# Nanobody substitutions against an archaeal ArsR family regulator

Our target is an archaeal ArsR family transcriptional regulator.

Target sequence: MDKEREVASIFKALSDENRVKIVEFLREGERCVCEIVPFIGTSQSNVSQHLRVLREAGVIDYRRDGKKIMYFVVFKDVFDILDTVYATTTQMMNASE

Starting nanobody, numbered sequentially along the chain: QVQLQESGGGLVQAGGSLRLSCAVSGSIFELYYTDWYRQAPGKQRELVASLGSSGSTKYADSVKGRFTITRDNAKNTVYLQMNSLKPEDTAVYYCHAIVRRSPYTIRLYGYWGQGTQVTVSS

The two are predicted to dock like this:
């Protein structure tokens, strides 16, 4: 398996505003689908598709907790990637002023 | 197969200490992240402490300064030293390990232990 293909798959999964929001919502711990859907504010079927894309890329996973499905991040370094982009964006906004 | 075995839980008086251990066994290439979570009755499982492969650590605000996470890579064992325990720390504590199973893929796999009960009496 080509590792570059696996890396590209991760970035492809992150190339969506709502999928970034889902990942950010999971930063401090696991969340159930019942919390993720209203947080994102789109349809349940749309959120489920986003969760599937993120899981198939290996960014997130889930466990069952009784009747609830709890999602969490497995690719923990995603937050360092996001934080780097946020820091760069802030610097660019400050510099353009 | 990868298995996690927690130990070290029990009953302790407030102000006391406990050390939890989590032994990771099975076919693993690398421990990527090793975490401790806890779950009190009727509450969601919350992250308590996290330790990355680079040695970076993260703690929940409620345990900072009291809990310390460490790992012995030779034994594939992660520890949680819990000092100055409070009744609010009462929970089932779960080990969560994220591993690479092969040097030929970047794919990560998460495994949960069965939990160990920590009870802090006043």

Every structure and binding change here is a computational prediction, and none is an experimental observation.

## 1. P103->A and I106->M

We begin in the nanobody's CDR3, where P103->A and I106->M together are predicted to weaken binding. P103 makes a backbone hydrogen bond to target K3, whereas alanine holds no lasting contact. Methionine keeps I106's backbone bond to target E6 and its packing with E6 and V7, but loses K3. Both substitutions loosen the hold on this helix, so we can't single out either, and we keep the starting design.

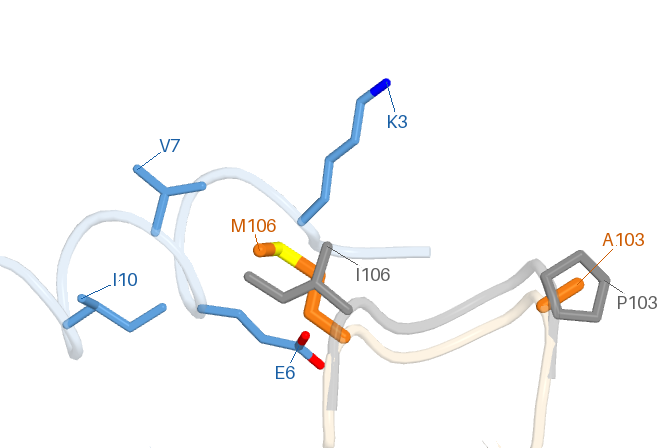
P103->A and I106->M beside target K3, E6, V7 and I10, with old side chains in gray, new ones in orange and target residues in blue. Each close-up shows one of several predicted models, with close polar atoms joined by dashes; the description keeps to bonds found in a majority of the models.

## 2. H96->M and Y104->D

Predicted binding is stronger with H96->M and Y104->D, both in CDR3. Methionine, like histidine, rests against target F72, while position 104 only brushes target M1 and K3 before and after. Methionine may suit the aromatic ring, or aspartate the nearby positive charge, but the contacts don't tell us which matters. We carry both forward as the running best.

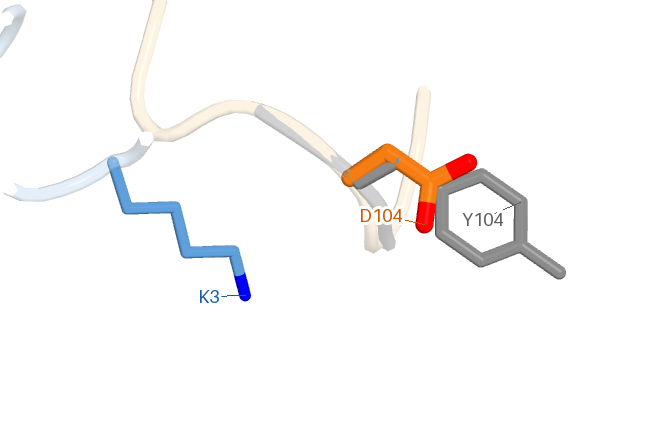
Y104->D beside target K3.

## 3. G110->L

G110->L, also in CDR3, is predicted to weaken binding. Glycine hardly reaches target V74, and leucine packs against both V74 and F72. That sounds useful, but the binder's M96 loses F72, and its R100 comes near the similarly charged target K3. Leucine may simply be displacing a neighbor, so glycine stays.

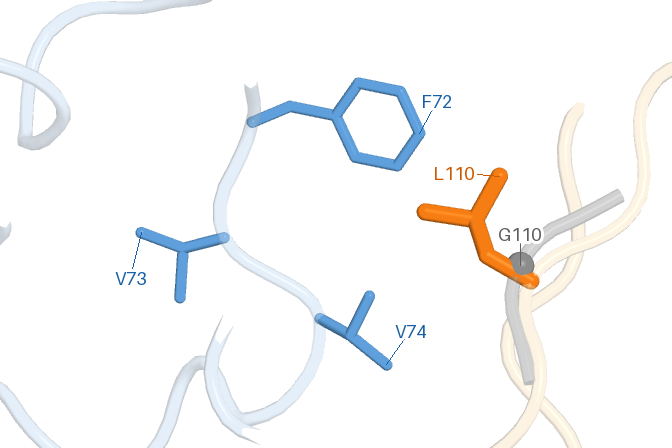
G110->L beside target F72, V73 and V74.

## 4. L108->P

With L108->P in CDR3, predicted binding is stronger. Both side chains lie against V74 and F75 in a target loop, so the contact changes are elsewhere. Framework R45 gains packing with target E30, and framework L47 gains a backbone hydrogen bond with target E28, although the binder's K58 approaches the positive target R27. Proline restricts the backbone and may hold CDR3 in a shape that seats the nanobody better. It joins the running best.

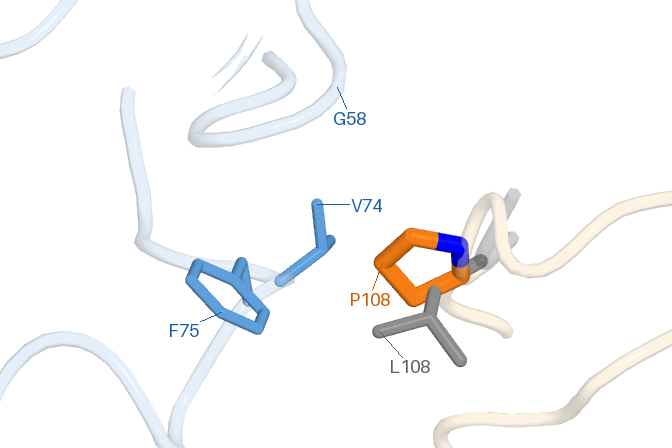
L108->P beside target G58, V74 and F75.

## 5. K58->Y and M96->H

Now we pair K58->Y in CDR2 with M96->H in CDR3, and predicted binding is much weaker. In the running best, K58 sits near the like charge of target R27, and M96 touches target F72. The mutant can't be placed reliably on the target, so we have no new contacts to read. Histidine was compatible with a bound pose in the starting design, which casts suspicion on tyrosine without isolating it. We take neither substitution.

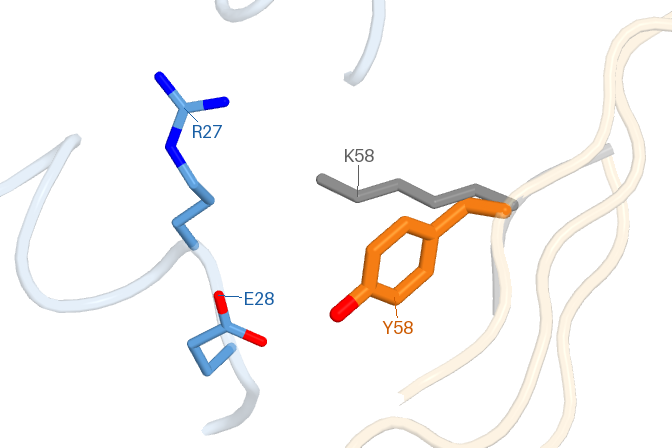
K58->Y beside target R27 and E28, with the mutant laid onto the earlier design's pose.

## 6. Y33->D and R107->N

Combining Y33->D in CDR1 with R107->N in CDR3 is predicted to weaken binding greatly. Y33 leans on target K76 and hydrogen-bonds to D77. R107 bonds to the backbone of target R55 and E56 and lies against G58. The mutant's placement is too uncertain to interpret. Both replacements may be too short, and aspartate could repel D77, but we can't divide the blame. The running best stands.

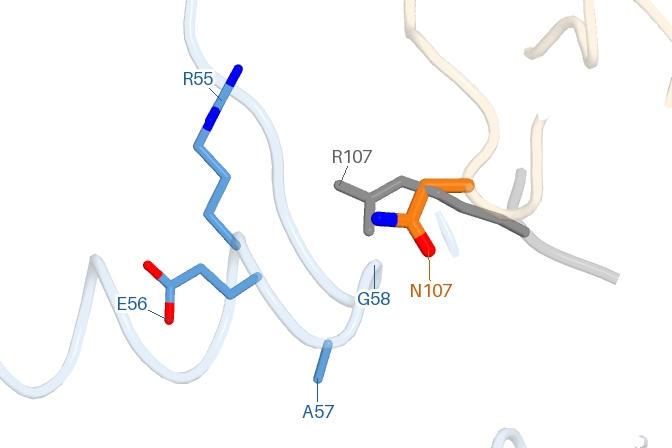
R107->N beside target R55, E56, A57 and G58.

## 7. I98->N

The CDR3 substitution I98->N is predicted to strengthen binding. Isoleucine touches target V74 and K76, while asparagine touches only V74. Meanwhile, the binder's Y32 gains a hydrogen bond to the backbone of K76, and its R100 moves away from target K3. A compact polar side chain may let the charged K76 settle more comfortably against CDR1. We add N98 to the running best.

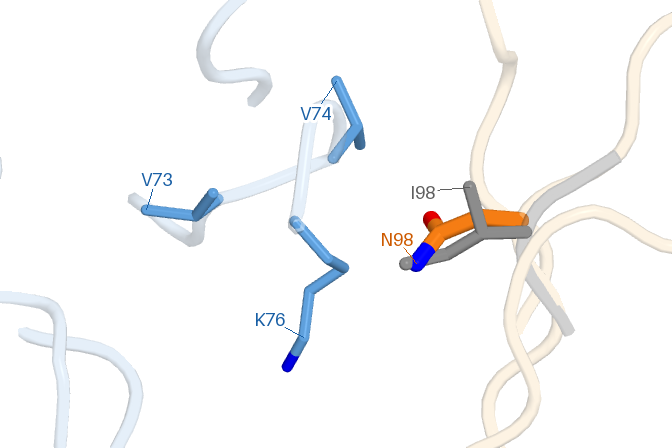
I98->N beside target V73, V74 and K76.

## 8. Y33->F

Predicted binding is weaker with Y33->F, which removes just a hydroxyl from CDR1. The ring still meets target K76, but the hydrogen bond to D77 disappears. The binder's Y32 also loses its bond to the K76 backbone, and its R45 loses the backbone bond with target E30 and packing with R63. The hydroxyl appears to help anchor this region, so we keep tyrosine.

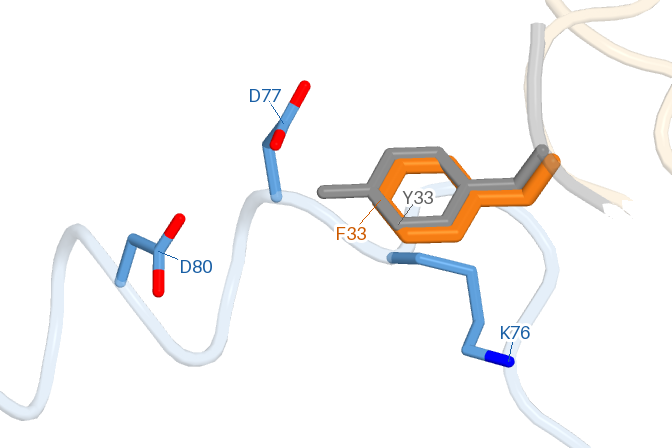
Y33->F beside target K76, D77 and D80.

## 9. T105->D

Back in CDR3, T105->D is predicted to weaken binding sharply. Threonine hydrogen-bonds to target E6, and aspartate finds no stable partner. We have traded a hydrogen-bond donor for a negative charge beside a glutamate, so repulsion is a likely cause. Farther away, the binder's Y32 loses its bonds to the backbone of target K76 and D77, and its R45 loses a salt bridge with target E30. Threonine remains.

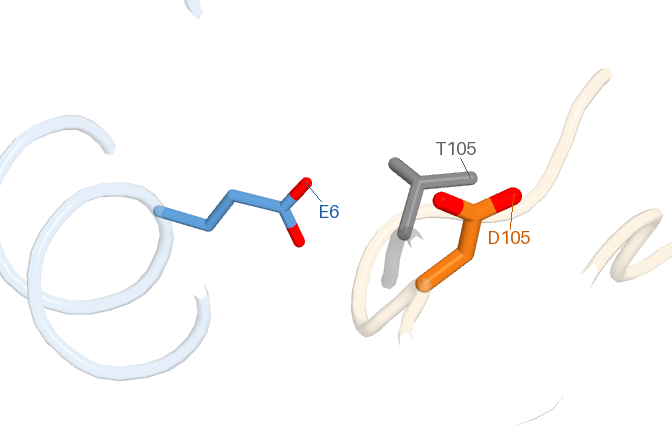
T105->D beside target E6.

## 10. I106->H

One position along, I106->H gives weaker predicted binding. Isoleucine nestles against target K3, E6 and V7 and makes a backbone bond to E6, while histidine merely grazes E6. The binder's P103 loses its bond to K3, and its P108 loses target F75, although N98 gains a bond to the backbone of target V74. A flat polar ring probably fits this helix less well than a branched aliphatic chain. We leave it behind.

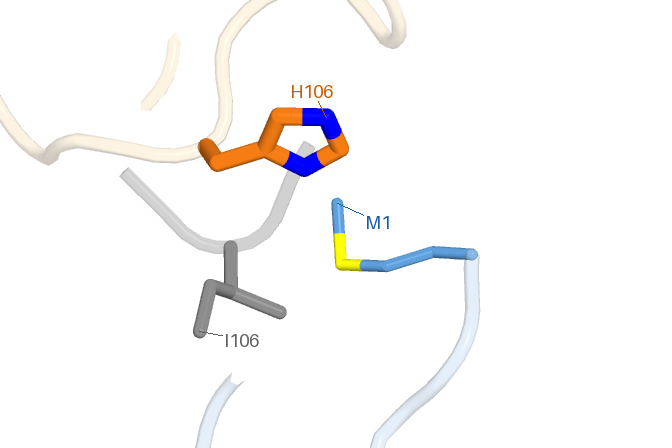
I106->H with target M1, showing the old binder laid onto the new pose.

## 11. N98->L

Predicted binding is far weaker with N98->L. Asparagine sits against target V74, but the leucine mutant has no trustworthy bound arrangement, so contacts can't explain the result. Notice that isoleucine did allow a pose here. Hydrophobicity alone is therefore an incomplete explanation, and shape may matter too. We stay with asparagine.

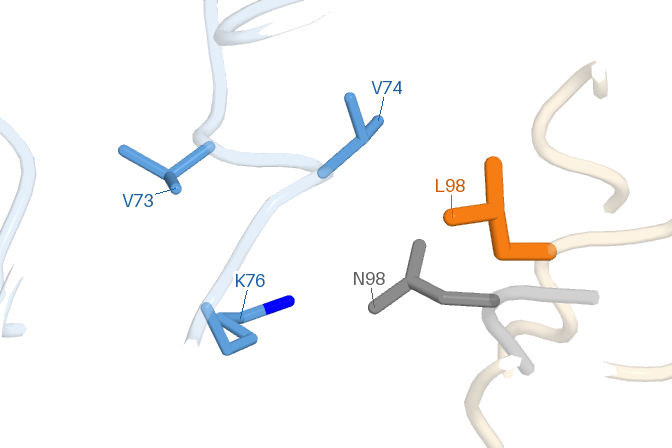
N98->L beside target V73, V74 and K76.

## 12. P108->F

P108->F is predicted to weaken binding substantially. Proline touches both target V74 and F75, and phenylalanine keeps only F75. The binder's N98 gains a bond to the V74 backbone, but its Y32 loses the K76 backbone bond, and its R45 loses the backbone bond with target E30 and packing with R63. The larger ring, or the loss of proline's constraint, may shift the whole nanobody. Proline stays.

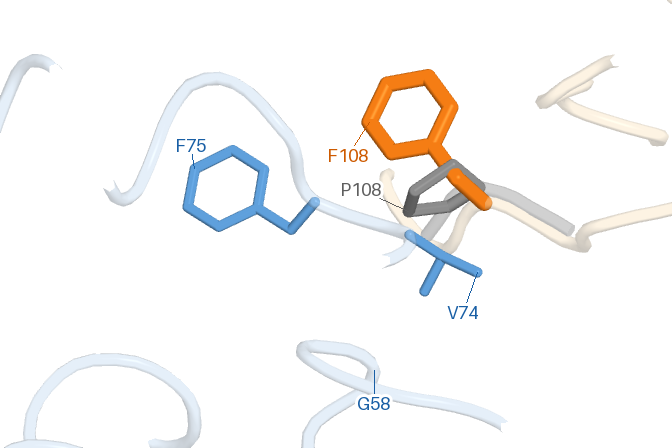
P108->F beside target G58, V74 and F75.

## 13. S50->N

Moving to CDR2, we find much weaker predicted binding with S50->N. Serine and asparagine both make only glancing contact with target K76, so the local contacts explain little. Elsewhere, the binder's Y32 loses its bonds to the backbone of target K76 and D77, along with its packing against D77. Its R100 also approaches target K3. The larger side chain may disturb CDR1 indirectly, and we retain serine.

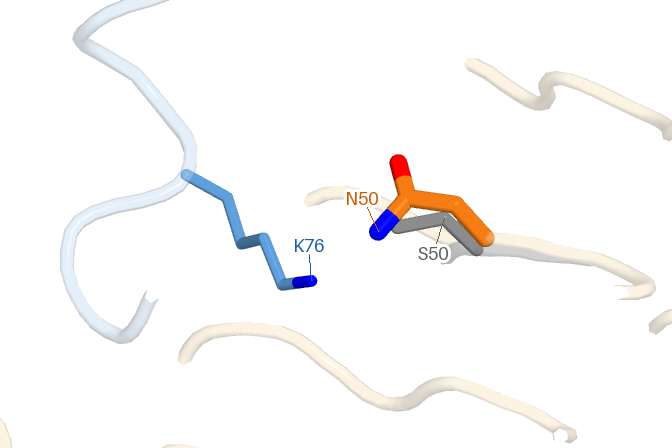
S50->N beside target K76.

## 14. R107->Y and P108->V

Together, R107->Y and P108->V in CDR3 are predicted to weaken binding considerably. Tyrosine still lies against target G58 but lacks arginine's hydrogen bonds to the backbone of R55 and E56. Valine keeps target V74 and loses F75, and the binder's Y32 again loses the K76 backbone bond. Each substitution gives something up, so either could be responsible. Neither is carried forward.

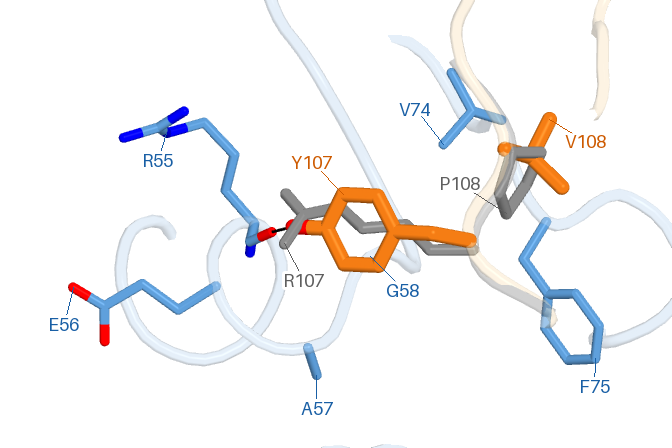
R107->Y and P108->V beside target R55, E56, G58, V74 and F75.

## 15. P108->W

With P108->W, predicted binding is much weaker. Despite its size, tryptophan only skims target V74 and F75, where proline fits closely. The binder's K58 gains a salt bridge with target E28, but its R107 leaves target G58, and both the Y32 bond to target K76 and the R45 backbone bond with target E30 disappear. As with phenylalanine, a bulky ring seems to unsettle the fit. The running best is unchanged.

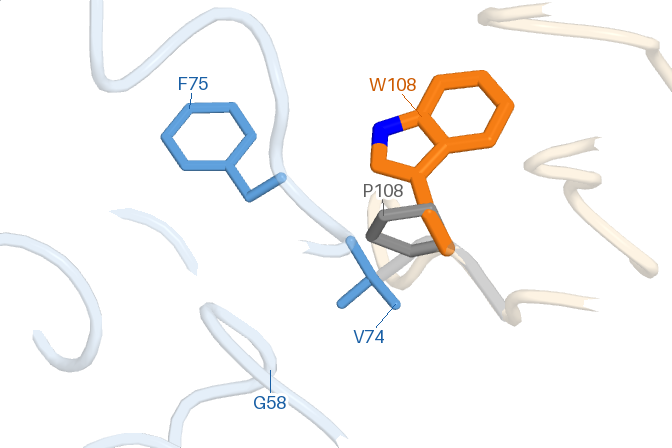
P108->W beside target G58, V74 and F75.

## 16. I106->Y

I106->Y in CDR3 is predicted to weaken binding markedly. Tyrosine preserves the backbone bond and packing with target E6, but gives up isoleucine's contacts with K3 and V7. The binder's Y32 also loses its bond to the backbone of target K76. Like histidine, tyrosine seems to be the wrong shape for this helix surface, so we keep isoleucine.

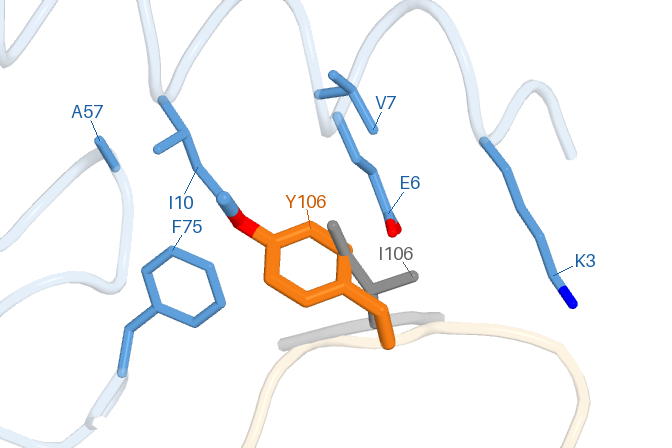
I106->Y beside target K3, E6, V7, I10, A57 and F75.

## What this target wants from a binder

Our best design overall is mutant 7, carrying H96->M, I98->N, Y104->D and L108->P, all in CDR3. Its predicted binding is much stronger than that of the starting design, although confidence in the modelled interface is only moderate.

Final sequence: QVQLQESGGGLVQAGGSLRLSCAVSGSIFELYYTDWYRQAPGKQRELVASLGSSGSTKYADSVKGRFTITRDNAKNTVYLQMNSLKPEDTAVYYCMANVRRSPDTIRPYGYWGQGTQVTVSS

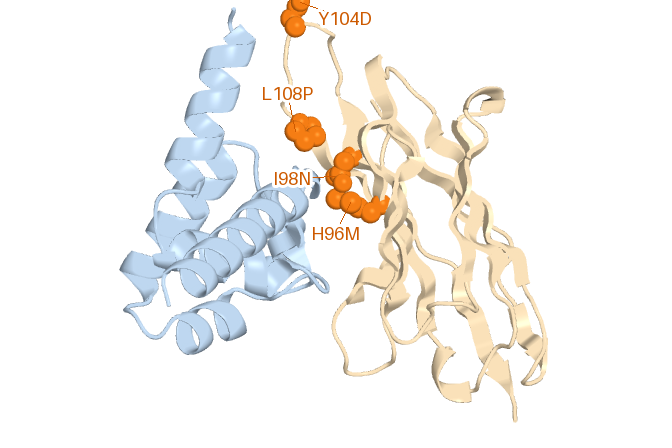
The final complex, with the target in pale blue, the binder in pale orange and side chains that differ from the start as orange spheres.

At the target helix bearing K3, E6 and V7, the predictions favor a hydrogen-bond donor at binder position 105 and isoleucine's branched shape at 106. Next door, R107 reaches the backbone of target R55 and E56, though we never change it alone.

Against target V74 and F75, they favor compact residues: asparagine at 98, proline at 108 and glycine at 110. M96 meets target F72, but shares its credit with D104.

Around target K76 and D77, they favor tyrosine's hydroxyl at binder position 33 and a small serine at 50. The binder's D35 forms a salt bridge with K76, and its Y32 bonds to the backbone here, a contact that weakens in many mutants with poorer predicted binding. Framework Q44, R45, L47 and W112 extend the interface across target E28, E30, E35, R63 and F72, but remain untested.

Finally, the predictions argue against a negative charge at binder position 105, aromatic rings at 106 or 108, and leucine at 98 or 110. On this surface, they favor side chains that fit while leaving the surrounding hydrogen bonds intact.